User: How can a nanobody grip a helical surface where exposed aromatic rings lie beside acidic side chains? The target is the hydrogenase maturation factor HypA from a Poribacteria bacterium.

Target sequence: MHELSVAQEIARTVLRIASEKGAKGITRIEVEVGKLTFLGIDQLRFWLEACLEGTIGAGSKLVFREIDPVVRCRTCGYEGGIKEVEVDPALHLMLPSLECPTCGSTDVEIVSGRDCLIRRVELSI

Starting nanobody: QVQLQESGGGLVQAGGSLRLSCAASGNISSNRLMGWYRQAPGKEREFVAAIRWSGRTLYADSVKGRFTISRDNAKNTVYLQMNSLKPEDTAVYYCASLLGDYWGQGTQVTVSS

This is the structural model for those sequences.
Amino acid sequence: MHELSVAQEIARTVLRIASEKGAKGITRIEVEVGKLTFLGIDQLRFWLEACLEGTIGAGSKLVFREIDPVVRCRTCGYEGGIKEVEVDPALHLMLPSLECPTCGSTDVEIVSGRDCLIRRVELSI
Amino acid sequence: QVQLQESGGGLVQAGGSLRLSCAASGNISSNRLMGWYRQAPGKEREFVAAIRWSGRTLYADSVKGRFTISRDNAKNTVYLQMNSLKPEDTAVYYCASLLGDYWGQGTQVTVSS
Repeated sequence: MHELSVAQEIARTVLRIASEKGAKGITRIEVEVGKLTFLGIDQLRFWLEACLEGTIGAGSKLVFREIDPVVRCRTCGYEGGIKEVEVDPALHLMLPSLECPTCGSTDVEIVSGRDCLIRRVELSI
Repeated sequence: QVQLQESGGGLVQAGGSLRLSCAASGNISSNRLMGWYRQAPGKEREFVAAIRWSGRTLYADSVKGRFTISRDNAKNTVYLQMNSLKPEDTAVYYCASLLGDYWGQGTQVTVSS
């Protein structure tokens, strides 16, 4: 999923909400970004600002919060965070390990941290 | 309707430069967010650079410091100055008017070693 497509969907959604509420403008948009989306926050900010330019959402304060993954192990019952592993030392690239930190099982459920969600929209009426 | 016409592609030696142009026509409000994408054979189309009406820019990490996107709003034209070209920059380069999802036909850039 490209950051532009995500930004366009966010913009469409907040502008529709503002229209339904009869708002004169959008002052703040808060977005939670799960780390397992692998979305670049700086890129998402650029795209979302661009999508709102020339609309009643122009100049809105954009707040992005990265959300760490939480998993639940179906084998041993662990629930909590996950480890990052280095997969390319030359690039210093770290990726989430979707193995249970306690027992090593790959039978884990991702409870949170894989979604991009609009948490809050503030309007001016 | 937005129509996009790219020019300036060609064959260049590694380390060389090219300047791409994209003339846009039609609804100016659809052209507020312009960009360049590229597609090498056997690969997915990838982002290169974008520019807002205000002049603010975004670059892919692979081209930052070597490529410069600019626009002339009076001429409704977008440019991509490509310096220090590498063989891995070889691709078809597409101009895009991103808010309306309009694309040019592409211009070939080939960088020989």

Expert: Rings can be buried under nonpolar side chains, while acids need water or polar partners. Initially the binder's Leu33, Phe47, Ala50, Leu58 and Leu98 gather around the target's Trp47, and its Arg52 and Arg56 pair with target glutamates. Numbering is sequential along each chain, not an antibody scheme. All structures and outcomes here are computed, not measured, and may be mistaken.

User: What happens with L58E in CDR2?

Expert: The binder's Leu58 rests against the target's Gln43, Phe46 and Trp47. The swap is predicted to be severely damaging, leaving no reliable pose. Burying a charge against those rings is probably costly.

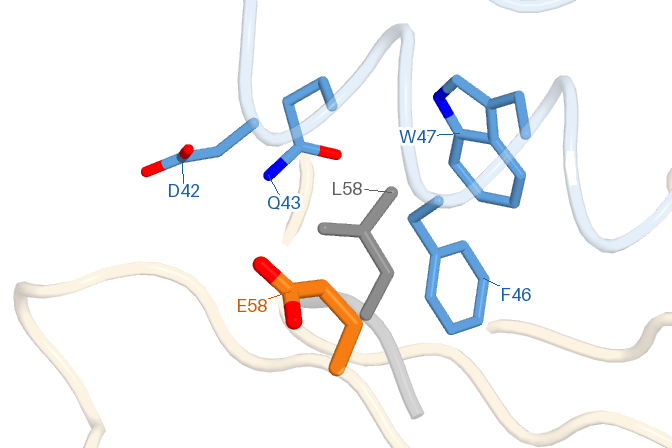
L58E near target Asp42, Gln43, Phe46 and Trp47, with the old side chain gray, the new one orange and target residues blue. Dashes in these pictures mark polar contacts in a single prediction; the description keeps to bonds found in a majority of the models.

User: And R52M, also in CDR2?

Expert: Arg52 lies against the target's Phe46, Glu49 and Ala50, forming salt bridges with Glu49 and Glu53. The variant is expected to be a stronger binder and becomes the best design so far. Methionine touches all four residues, and the binder's Trp53 and Ser54 gain hydrogen bonds to Glu53. Nonpolar packing and these bonds may outweigh the lost salt bridges.

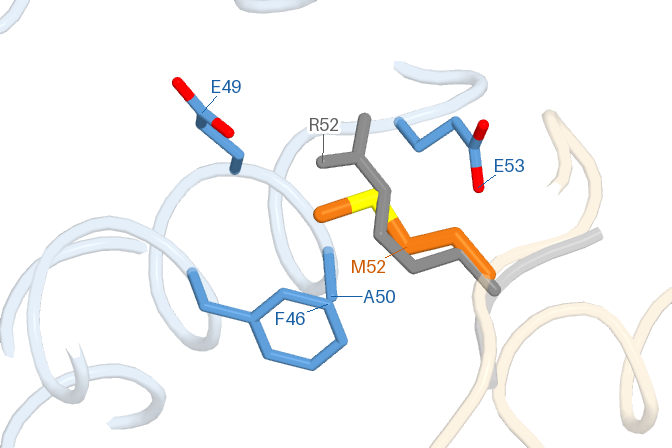
R52M with target Phe46, Glu49, Ala50 and Glu53.

User: What does L98R in CDR3 do on top of that?

Expert: Leu98 contacts the target's Leu4 and Trp47. The modelled interface deteriorates, so leucine stays. Arginine finds no lasting partner, and the backbone hydrogen bonds to target Glu53 disappear despite some new packing elsewhere. Its charge probably suits this greasy spot poorly.

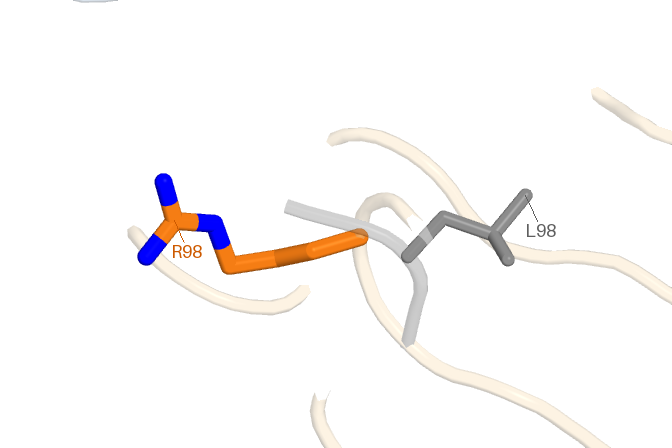
L98R, with the old binder laid onto the new pose and no target residue near enough to draw.

User: How about L33F in CDR1?

Expert: Leu33 nestles among the target's Phe46, Trp47 and Ala50. With phenylalanine, the nanobody is predicted to bind far worse and has no dependable placement. The rigid ring may not fit there.

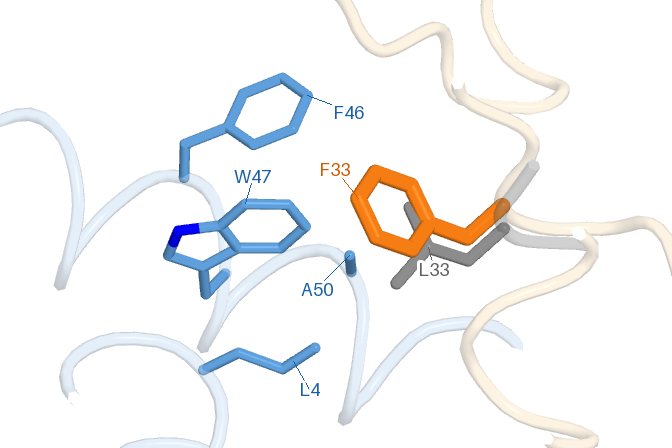
L33F with target Leu4, Phe46, Trp47 and Ala50.

User: What about its neighbour, with R32Y?

Expert: Arg32 only grazes the target's Glu53 and Gly54. The modelled interface deteriorates sharply, and no convincing pose emerges. Such light contact doesn't explain this, though a positive charge near Glu53 might matter.

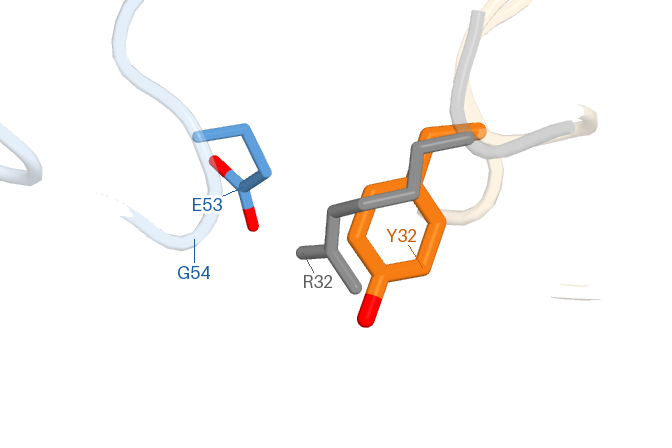
R32Y with target Glu53 and Gly54.

User: What comes of W53Y?

Expert: The binder's Trp53 makes a backbone hydrogen bond to the target's Glu53. The swap is predicted to be tolerated, with no real gain, and is not kept. Tyrosine just brushes Glu53, so that one bond may be dispensable.

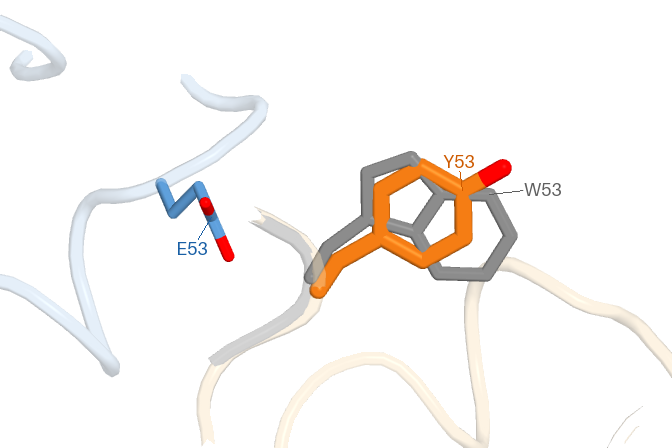
W53Y with target Glu53.

User: How does L98I fare?

Expert: Leu98 still touches the target's Leu4 and Trp47. This variant is predicted to bind better, so I98 joins Met52 in the best design so far. Isoleucine packs against Trp47 alone. The contacts don't explain the gain, but its branched shape might steady the loop.

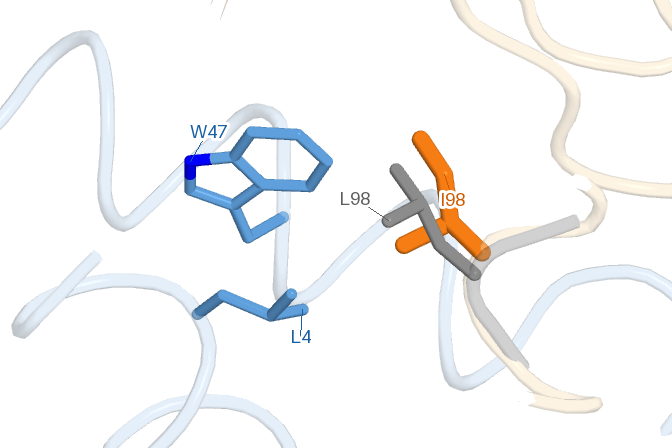
L98I with target Leu4 and Trp47.

User: What if L33M, L58W and I98K come together?

Expert: All three original residues touch the target's Trp47, and Leu33 and Leu58 also meet Phe46. A much weaker binder is expected, with no trustworthy pose. Added bulk or charge could be responsible, but no single swap can be blamed.

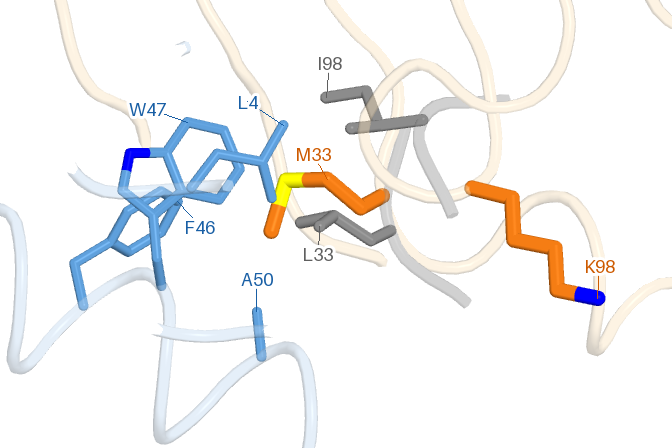
L33M and I98K with target Leu4, Phe46, Trp47 and Ala50.

User: And L33E with S54T and R56P?

Expert: Leu33 covers the target's rings, Ser54 hydrogen-bonds to its Glu53, and Arg56 forms a salt bridge with its Glu49. The combination is predicted to be very damaging. Glu33 retains only Trp47, while Thr54 and Pro56 hardly reach the target. Packing and polar bonds are lost together, so their shares are unclear.

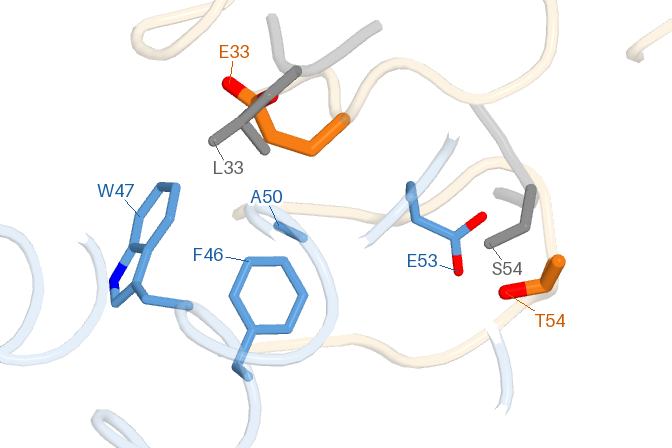
L33E and S54T with target Phe46, Trp47, Ala50 and Glu53.

User: What does the trial of L58Y show?

Expert: Leu58 spans the target's Gln43, Phe46 and Trp47. The variant is predicted to bind worse and is dropped. Tyrosine reaches Asp42 but gives up Trp47, and the binder's Phe47 loses contact with target Met1. Leucine's shape seems to matter along with its nonpolar character.

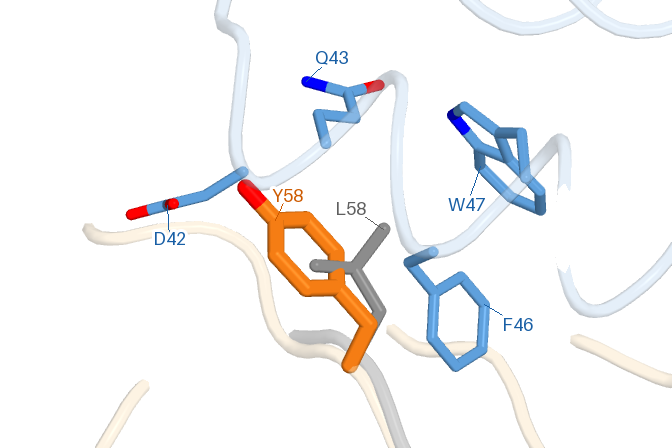
L58Y with target Asp42, Gln43, Phe46 and Trp47.

User: What about L33F, R56Y and I98M together?

Expert: Leu33 and Ile98 share the target's Trp47, and Arg56 pairs with its Glu49. The modelled interface deteriorates badly, without a credible pose. L33F does this alone, so the trial says little about the other swaps.

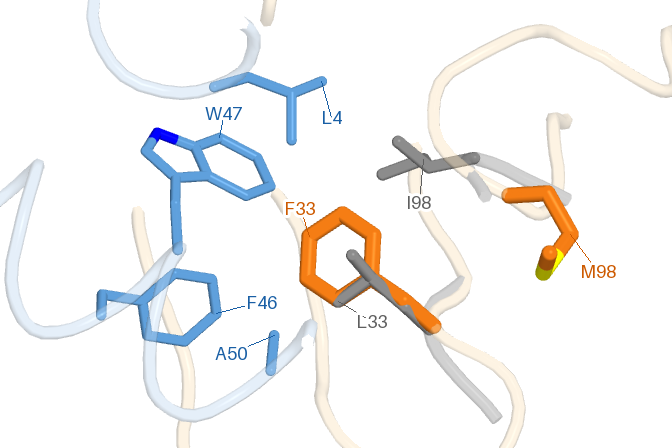
L33F and I98M, laid onto the earlier design's pose, with target Leu4, Phe46, Trp47 and Ala50.

User: And L33Q, L58I and I98R?

Expert: These replace three nonpolar contacts with the target's Trp47. The result is expected to be a far weaker binder, and its placement is uncertain. The new polar groups plausibly disrupt packing, though the effect of L58I cannot be separated out.

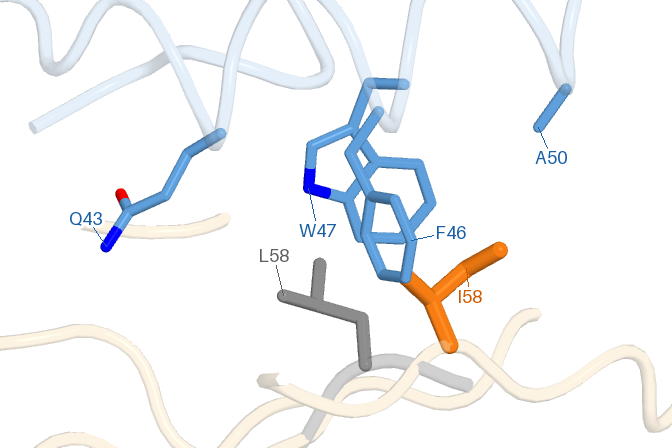
L58I with target Gln43, Phe46, Trp47 and Ala50.

User: What does G100H in CDR3 do?

Expert: Gly100 has no persistent contact with the target. Predicted binding is essentially unchanged, and glycine stays. Histidine finds no partner either, which probably explains the indifference.

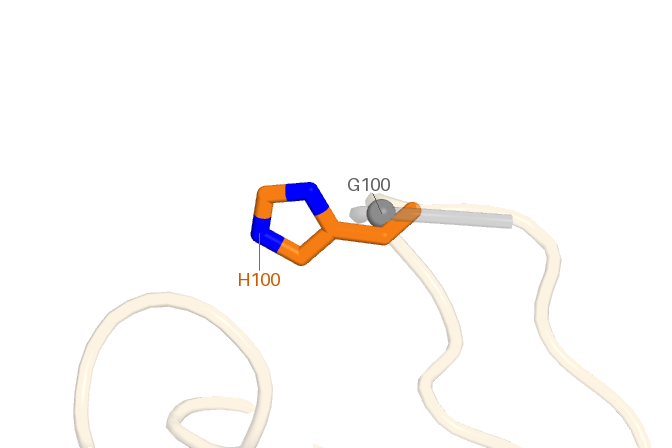
G100H, with no target residue near enough to draw.

User: And S30A in CDR1?

Expert: Ser30 makes no stable target contact. The swap is predicted to be tolerated but is not adopted. Alanine also stays clear, so the hydroxyl appears unimportant.

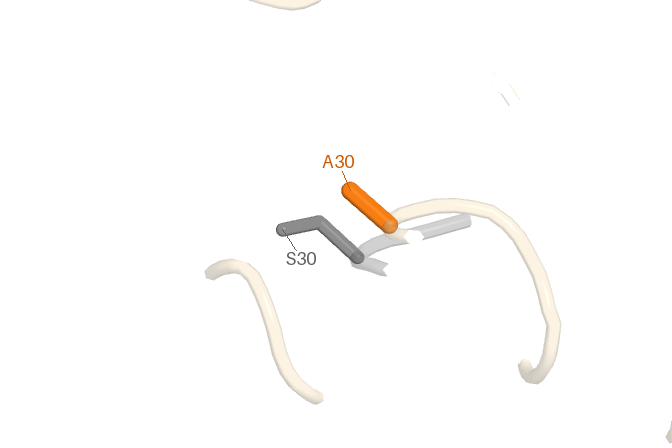
S30A, with no target residue within drawing range.

User: How about W53F?

Expert: The binder's Trp53 meets the target's Glu53 through a backbone hydrogen bond. The modelled interface is about as good as before, and the swap is left out. Phenylalanine keeps the bond, and the binder's Arg32 now leans on Glu53. The type of ring seems to matter little.

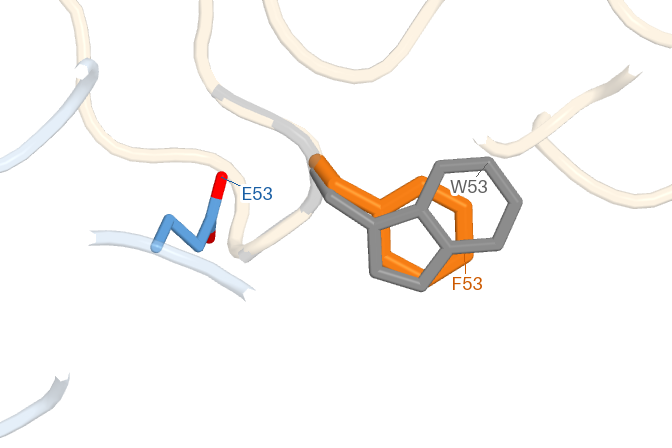
W53F with target Glu53.

User: What happens with W53G, G55E and R56K?

Expert: Trp53 has that backbone bond, Gly55 has no regular partner, and Arg56 pairs with the target's Glu49. Together the swaps are predicted to be advantageous and are kept. Gly53 preserves the bond, and Glu55 stays off the target. Lys56 keeps the salt bridge while also packing against Glu49, and Arg32 settles against target Glu53. The loop may sit more comfortably, but no one swap can take the credit.

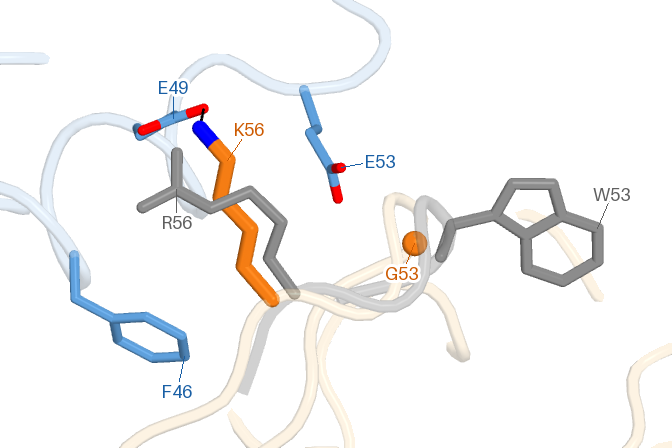
R56K and W53G with target Phe46, Glu49 and Glu53.

User: Which design is best overall?

Expert: The one carrying R52M, W53G, G55E, R56K and L98I. It is predicted to bind far better than the start, with a confidently modelled interface.

Final nanobody: QVQLQESGGGLVQAGGSLRLSCAASGNISSNRLMGWYRQAPGKEREFVAAIMGSEKTLYADSVKGRFTISRDNAKNTVYLQMNSLKPEDTAVYYCASILGDYWGQGTQVTVSS

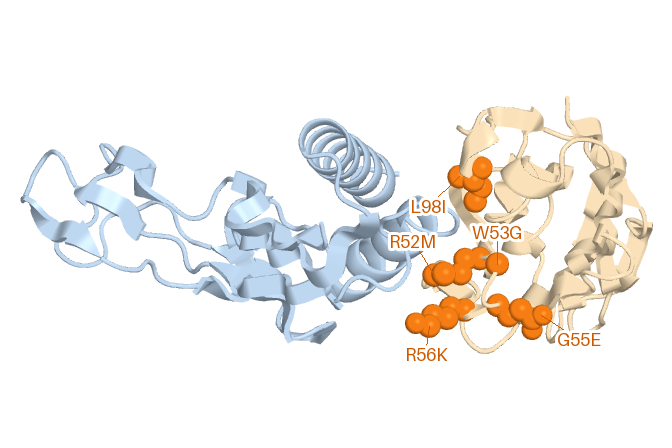
The final complex, with the target pale blue, the binder pale orange and side chains that differ from the start as orange spheres.

User: So what does this target want from a binder?

Expert: The predictions favor a close-fitting nonpolar cover over the target's Phe46, Trp47 and Ala50. On the binder, that means leucines at 33 and 58, methionine at 52 and isoleucine at 98. Its Phe47 and Ala50, and Leu99 beside target Cys51, also make contact but are never varied.

At the acidic edge, they favor backbone hydrogen bonds from binder positions 53 and 54 to target Glu53, a positive side chain at 56 facing Glu49, and keeping Arg32. Binder position 53 needs no ring, and 30 and 100 accept the swaps tried. The things to avoid, by these predictions, are charges at 58 or 98, probably polar groups at 33, and aromatic rings at 32, 33 or 58.